The target is the transcriptional regulator BetI from Gammaproteobacteria.

Target sequence: MVAGSATVGRRALAKEQRRQQLIDATIKCIAKKGLSSTTLADVAKEAGLSQGIVNLHFDSKDNLLYETLRYVSEDYDKQFMATYAQTSADPAACLLALIKMDLQPSICDAKKLAVWFAFWSEVKAVPTYQKLCAARERKYDDVLVDLAARIIDDGGYEDADASLVAKALGSLTDGLWLSCLVDPKSFDRQVALNTVKSYLRGIFPDHYLREPTA

Starting binder: SKEEKMEDLIKEFEKIAKFLMKLIEKAAKYANEKELRVIKRVIEFMEEQKEEFLKASKEGNVEKMEEIAKIMFDLMQEFYMLYVKEIEEKE

In silico complex, binder last:
């Protein structure tokens, strides 16, 4: 019984490790040559595996790509929720912490951003990508709206609209991601962060003229 | 010779395909719905590789024949490890 349980656990782990190996290889292929140009043969070569093994673990190229998008989205969500959980008691600190997370080297990296923008460029042609990406955007937007609304209420910013603030922040960070992707050598993370802080100080001066401590 | 090598590859490919089908049959007896979908996909891929192997054989393309045989062998080994080994250990 114990030996059988350990053996089953090792096989389930080995299968999951194989799938992750193929997902990681797919990310590299997409970053190098784009979504449409990536083939199962490319992924197999990148992973150091035969194409037969790829077909054993994934239904199709479309399935592998969808599972890759799902992985990248879930990995982002994990970091997002961790940051939110650590800082949510202070909405001004939380909002700034989420922006800092978006601009961190582990997230705002030209190779990772190439994967995000590749999938985004395909959402019109691939409804399953659109559904997954839209769900993530709604979750992100909902959190920003809530944080902005709490800041507005606390500070009495009667002329501010939480939904418009959330939209502006999301658009600004997406634009900064695009800048990092297009010209990574010229991208300055501190300038990018200061851009967002400048906006926040303008709309919520009582919360951001001095940096919130979290 | 090239002809001898091609004959050996044909025999090797046929042996691999037979063994994979035996493994598939054993796995199918115990397969759940998800595993049956995997099995169907493996069968489809095997049929595609048989077609490509035949084409390579007709063209005298030994390198392609070797490549396809290796792909099928690696598939057979991986399929055994993931879907059959546990069944055989219980028997």
């Amino acid at each position: 019984m114990v030996a059988g349980s350990a053996t089953v656990g090792r096989r389930a782990l080995a299968k999951e490790q194989r799938r992750q190996q193929l997902i990681d290889a797919t990310i590299k292929c997409i970053a190098k040559k784009g979504l449409s140009s990536t083939t199962l043969a490319d992924v197999a070569k990148e992973a150091g595996l035969s194409q037969g093994i790829v077909n054993l673990h994934f239904d199709s190229k479309d399935n592998l790509l969808y599972e890759t998008l799902r992985y990248v989205s879930e990995d982002y969500d994990k970091q997002f929720m961790a940051t939110y959980a650590q800082t949510s008691a202070d909405p001004a600190a939380c909002l700034l912490a989420l922006i800092k997370m978006d601009l961190q080297p582990s997230i705002c990296d030209a190779k990772k951003l190439a994967v995000w923008f590749a999938f985004w460029s395909e959402v019109k042609a691939v409804p399953t990508y659109q559904k997954l990406c839209a769900a993530r955007e709604r979750k992100y937007d909902d959190v920003l709206v809530d944080l902005a609304a709490r800041i507005i209420d606390d500070g009495g910013y009667e002329d501010a609209d939480a939904s418009l603030v959330a939209k502006a922040l999301g658009s600004l960070t997406d634009g900064l991601w695009l800048s990092c992707l297009v010209d990574p050598k010229s991208f300055d993370r501190q300038v990018a962060l200061n851009t967002v802080k400048s906006y926040l100080r303008g709309i919520f001066p009582d919360h951001y003229l001095r940096e919130p401590t979290a | 010779s090239k002809e001898e090598k091609m004959e050996d590859l044909i025999k090797e490919f046929e042996k691999i395909a037979k063994f994979l089908m035996k493994l598939i049959e054993k796995a199918a007896k115990y397969a759940n719905e998800k595993e049956l979908r995997v099995i169907k996909r493996v069968i489809e891929f095997m049929e595609e590789q048989k077609e490509e192997f035949l084409k390579a054989s007709k063209e005298g393309n030994v390198e392609k024949m070797e490549e396809i045989a290796k792909i099928m062998f690696d598939l057979m080994q991986e399929f055994y490890m993931l879907y059959v080994k546990e069944i055989e250990e219980k028997e």

All structures and binding outcomes here are computed predictions, not measurements.

## Step 1: L82K and Y83L

Here L82K with Y83L lowers predicted binding. On the starting binder's helix 3, L82 rests against target K15, L56 and H57, while Y83 grazes target L56. The variant cannot be placed reliably, but a lysine beside target K15 plausibly trades nonpolar contact for repulsion.

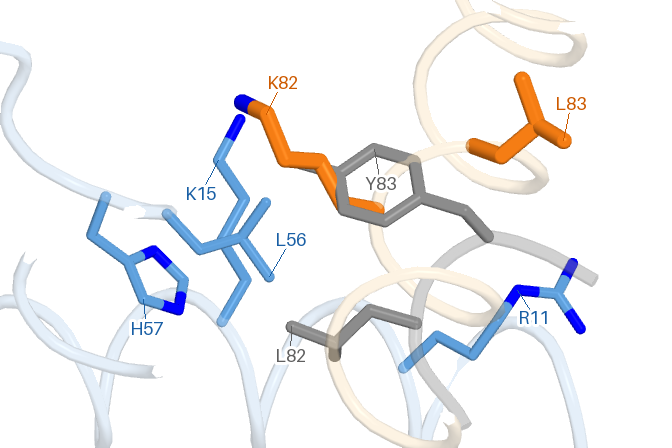
L82K and Y83L, with old side chains in gray, new ones in orange and target R11, K15, L56 and H57 in blue. Each close-up shows one of several predicted models, with close polar atoms joined by dashes; the text goes by what most predictions agree on, which may be fewer bonds.

## Step 2: F45N and E78Y

If F45N with E78Y is tested, it should come out far behind the parent, the best design so far. Binder F45 covers target Q51 and G52. Binder E78 forms a salt bridge with target R18, hydrogen-bonds to H57 and touches I53 and L56. No dependable complex emerges, and losing either the ring at 45 or the charge at 78 could be why.

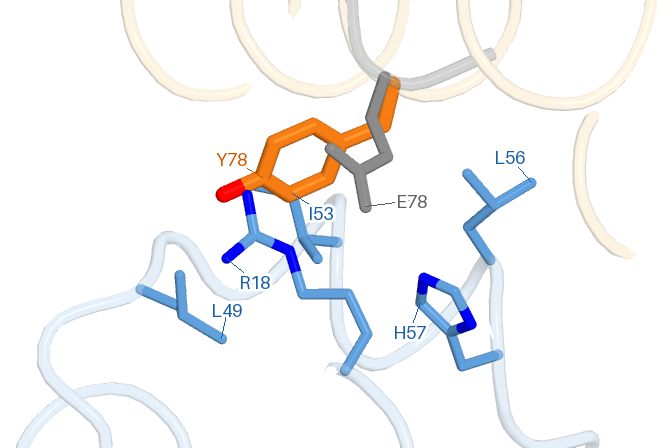
E78Y laid onto the parent's pose, with target R18, L49, I53, L56 and H57.

## Step 3: R41N and K70R

With R41N and K70R, predicted binding appears enhanced, and both carry forward. On helix 2, R41 forms a salt bridge with target D59 and hydrogen-bonds to the backbone of N55 and F58. The shorter asparagine sits against target N55 and bonds to the D59 backbone. Binder position 70 makes no lasting contact either way, so a better fit at 41 is the likelier cause, though it is not isolated.

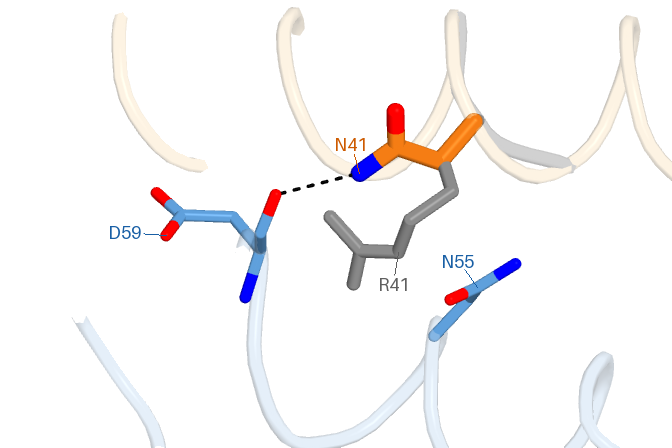
R41N with target N55 and D59, the old binder laid onto the new pose.

## Step 4: R37H and V42W

Consider R37H with V42W: the pair is predicted to hurt binding badly. Binder R37 pairs with the charge of target D59, and V42 just reaches target L56. The variant's placement is uncertain. Histidine probably gives up the salt bridge, and tryptophan may be too bulky.

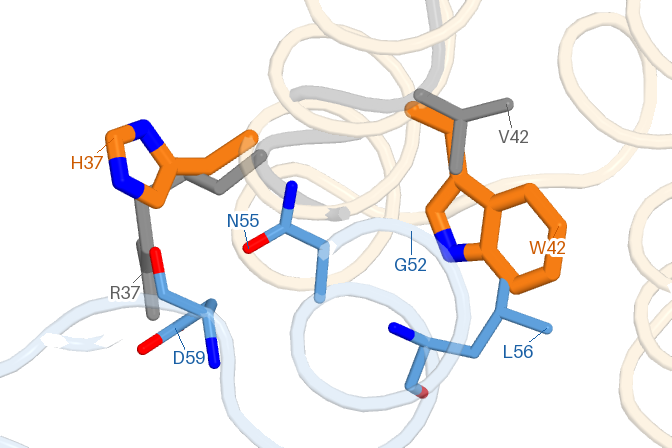
V42W and R37H laid onto the parent's pose, with target G52, N55, L56 and D59.

## Step 5: K15E and N41E

Of the parent and the K15E/N41E variant, the better predicted binder is the parent. The binder's own position 15, on helix 1, has no stable contact in either. E41 still touches target N55 but loses the bond to the D59 backbone, and binder Y83 leaves target L56. Glutamate lacks asparagine's hydrogen-bond donor and may be repelled by target D59.

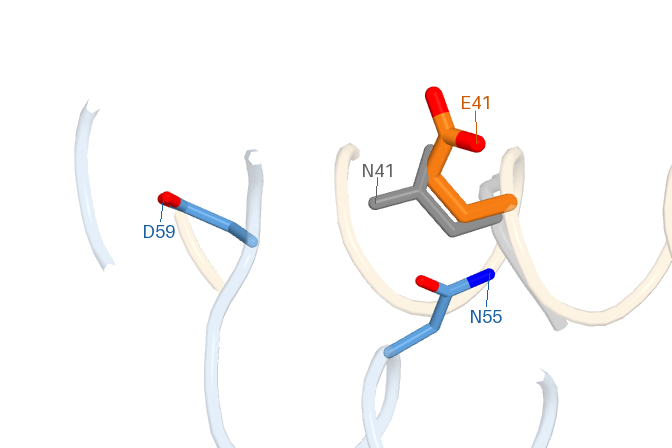
N41E with target N55 and D59.

## Step 6: N41E and L82H

Here N41E with L82H sharply lowers predicted binding. E41 again lacks the bond to target D59, while H82 keeps target K15 and H57 but loses L56. The larger drop than in step 5 suggests that leucine's nonpolar contact matters.

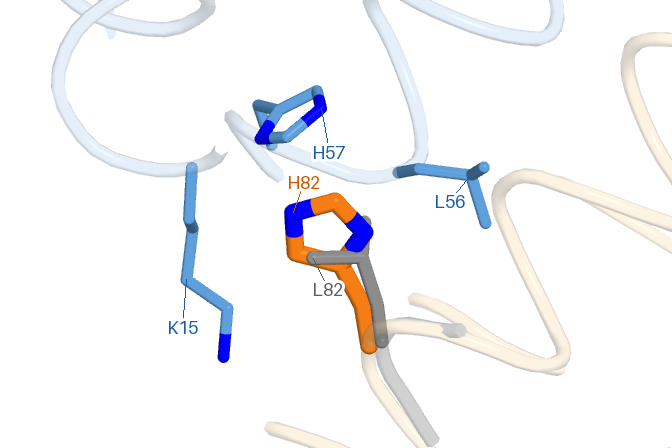
L82H with target K15, L56 and H57.

## Step 7: L75M and F79R

If tested, L75M with F79R should come out behind the parent. On helix 3, M75 keeps target G52 but loses L56, and R79 replaces an aromatic ring with a charged side chain against that same leucine. The binder shifts: its N41 hydrogen bond moves from target D59 to F58, and its I71 and L82 lose target S50 and L56, respectively. Poorer nonpolar cover of target L56 may be the cost.

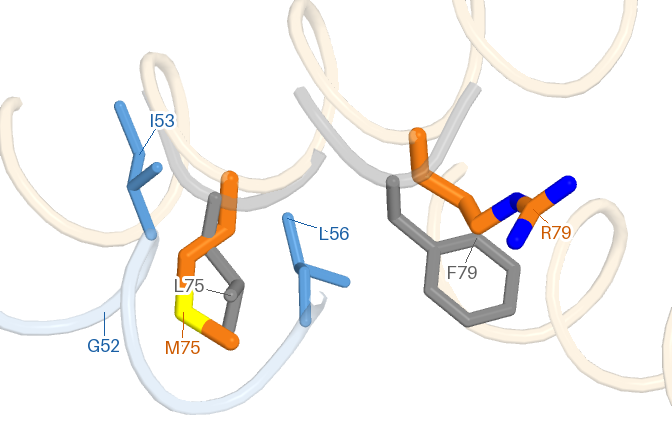
L75M and F79R with target G52, I53 and L56, the old binder laid onto the new pose.

## Step 8: K34R and M81E

With K34R and M81E, modelled binding appears enhanced, and this variant becomes the parent. Before and after, binder position 34 only brushes target D59, and 81 only brushes target R11, so the contacts do not explain the gain. Glutamate may suit the positive charge of target R11 and R18.

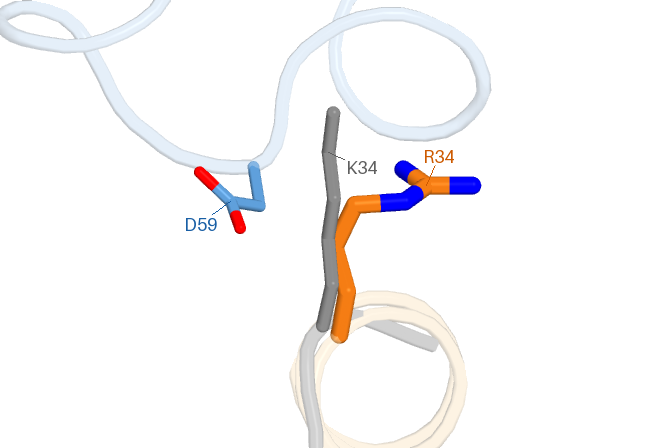
K34R with target D59.

## Step 9: N41K and L75F

Take N41K with L75F: the pair hurts predicted binding. K41 keeps the bond to the target D59 backbone but loses N55, while F75 adds target I53 to G52 and L56. Elsewhere, binder R37 loses its salt bridge, V38 leaves target L56 and F45 leaves target Q51. The larger side chains may unseat helix 2.

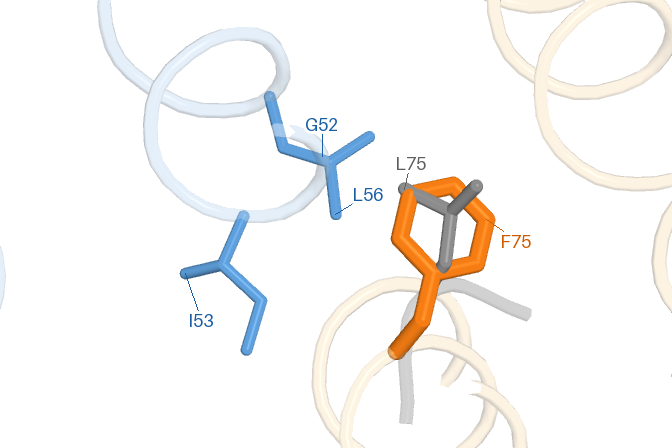
L75F with target G52, I53 and L56.

## Step 10: F45L and L75V

Between the parent and the F45L/L75V variant, the predictions favor the parent by far. L45 loses target Q51 and scarcely reaches G52, V75 loses target L56, and binder N41 leaves target N55. Both replacements remain hydrophobic but seem too small to fill the space over target G52, which has no side chain.

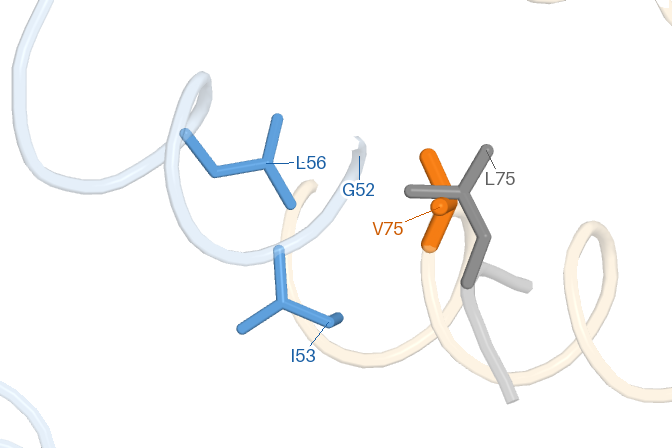
L75V with target G52, I53 and L56.

## Step 11: R37Q and E81R

Here R37Q with E81R greatly lowers predicted binding. Q37 gives up the salt bridge to target D59, and R81 brings positive charge close to target R18. The binder moves, rearranging its N41 contacts and taking V38 off target L56. Both substitutions plausibly spoil the charge match.

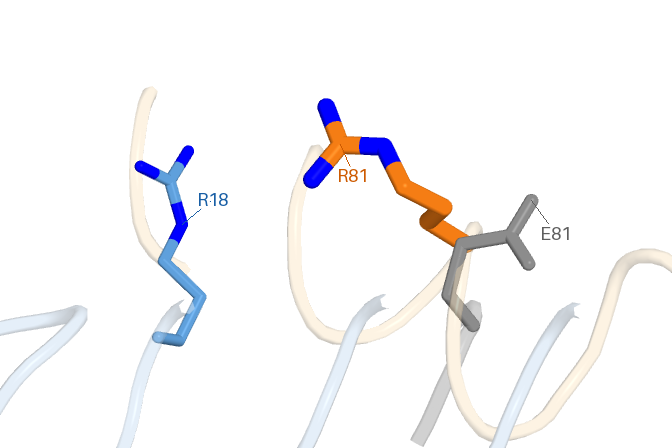
E81R with target R18.

## Step 12: V38M and E78D

If V38M with E78D is tested, it should fall well behind the parent. Binder V38 lies against target L56 and D59, and E78 links target R18 and H57. The variant yields no trustworthy arrangement. Aspartate keeps the charge but may lack the reach, while methionine may crowd its neighbors.

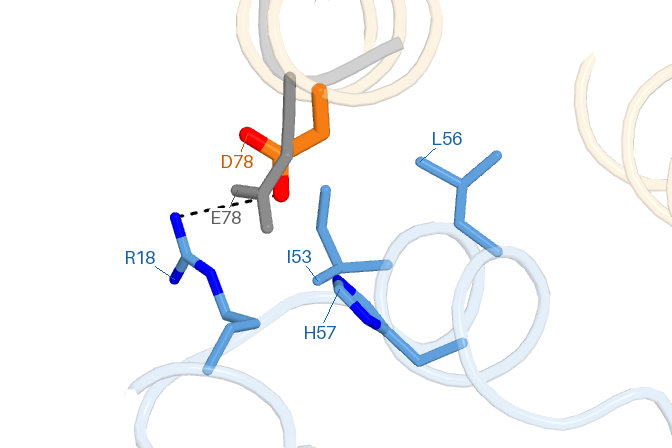
E78D with target R18, I53, L56 and H57.

## Step 13: N41K and L82K

With N41K and L82K, computed binding appears much diminished. K41 touches target N55 and D59 without the backbone hydrogen bond. K82 still meets target L56 and H57 but lies near the positive K15 and R19, which probably repel it. Binder I71 and E78 also lose contact with target S50 and I53, respectively, and a new salt bridge from binder E81 to target R11 does not compensate.

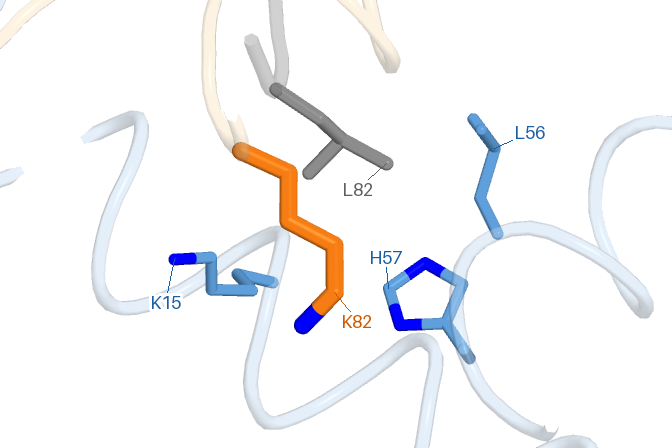
L82K with target K15, L56 and H57.

## Step 14: I71V and E86I

Consider I71V with E86I: the pair is expected to hurt binding severely. On helix 3, I71 touches target S50 and E86 forms a salt bridge with target R11. The variant has no reliable binding mode, but valine has less reach and isoleucine cannot pair with a charge.

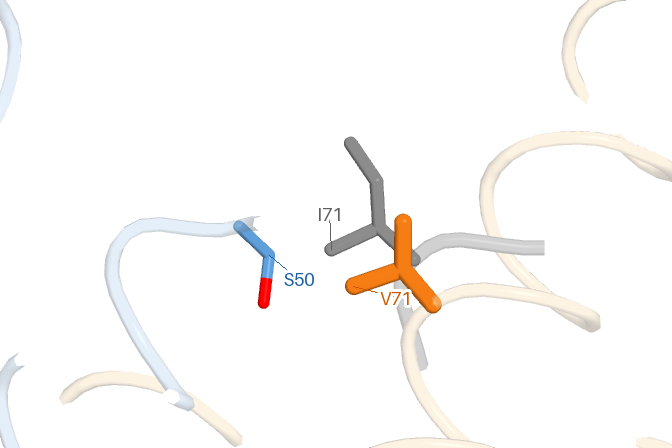
I71V with target S50.

## Step 15: L75S and L82D

Of the parent and the L75S/L82D variant, the parent is by far the better predicted binder. Both binder leucines contact target L56. The variant cannot be positioned with confidence, probably because small polar side chains leave that hydrophobic residue poorly covered, even though aspartate could complement target K15.

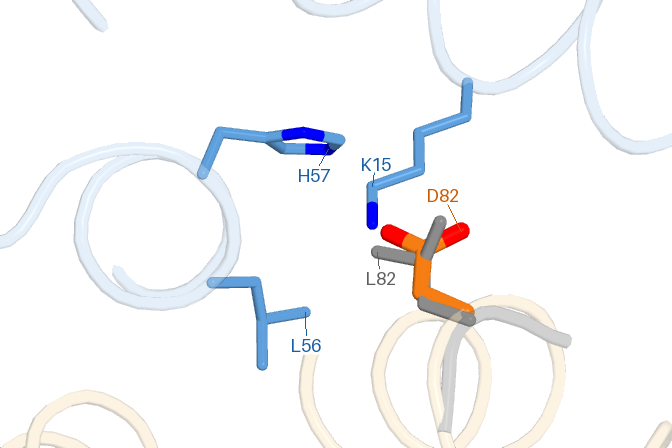
L82D with target K15, L56 and H57.

## Step 16: V38I and K85A

Here V38I with K85A raises predicted binding, and both are kept. I38 retains target L56 and D59, perhaps filling the space more fully. Binder K85 has no persistent contact, whereas A85 rests against target R11, as E81 now does. Removing the lysine's charge may let that arginine approach.

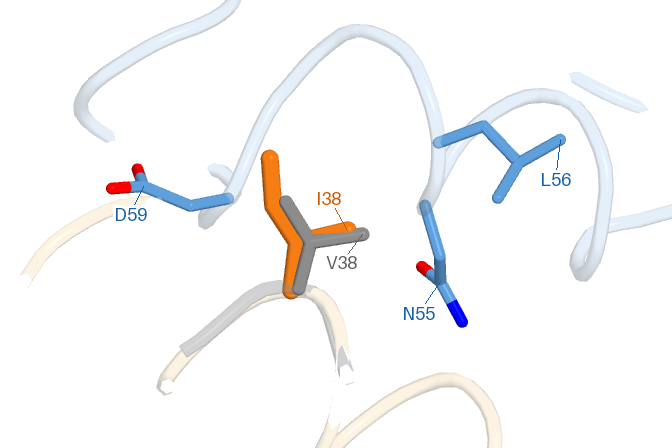
V38I with target N55, L56 and D59.

## Final design

The best design carries K34R, V38I, R41N, K70R, M81E and K85A. It has a confidently modelled interface and is predicted to bind far better than the start.

Final binder: SKEEKMEDLIKEFEKIAKFLMKLIEKAAKYANERELRIIKNVIEFMEEQKEEFLKASKEGNVEKMEEIARIMFDLMQEFYELYVAEIEEKE

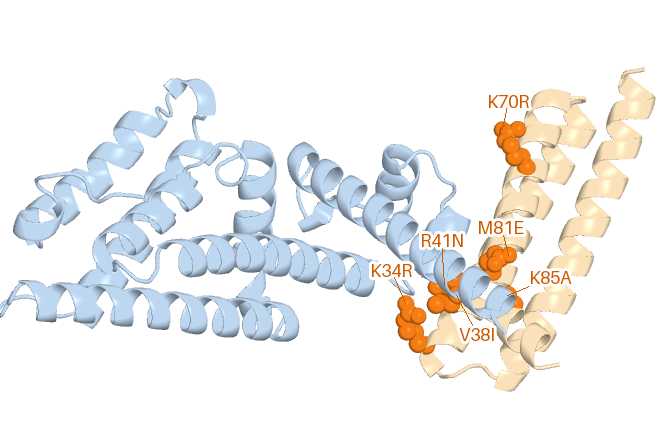
The final complex, with the target pale blue, the binder pale orange and substituted side chains as orange spheres.

## What BetI wants from a binder

The predictions favor a nonpolar patch on binder helices 2 and 3 around target G52 and L56: isoleucine at 38, phenylalanine at 45 and 79, and leucine at 75 and 82, with I71 beside target S50.

Around this patch, they favor complementary polar groups. Binder R37 and a short, neutral N41 engage target D59. Binder E78 reaches target R18 and H57. Near target R11, an acidic helix end with a small residue at 85 is favored, and in the final model binder E89 supplies the salt bridge earlier made by E86.

The predictions argue against polar or charged residues in the patch, resizing 75, shrinking 45 or 78, adding bulk at 42, charge at 41, and positive charge at 81 or 82. Because substitutions always come in pairs here, each single-position preference remains an inference.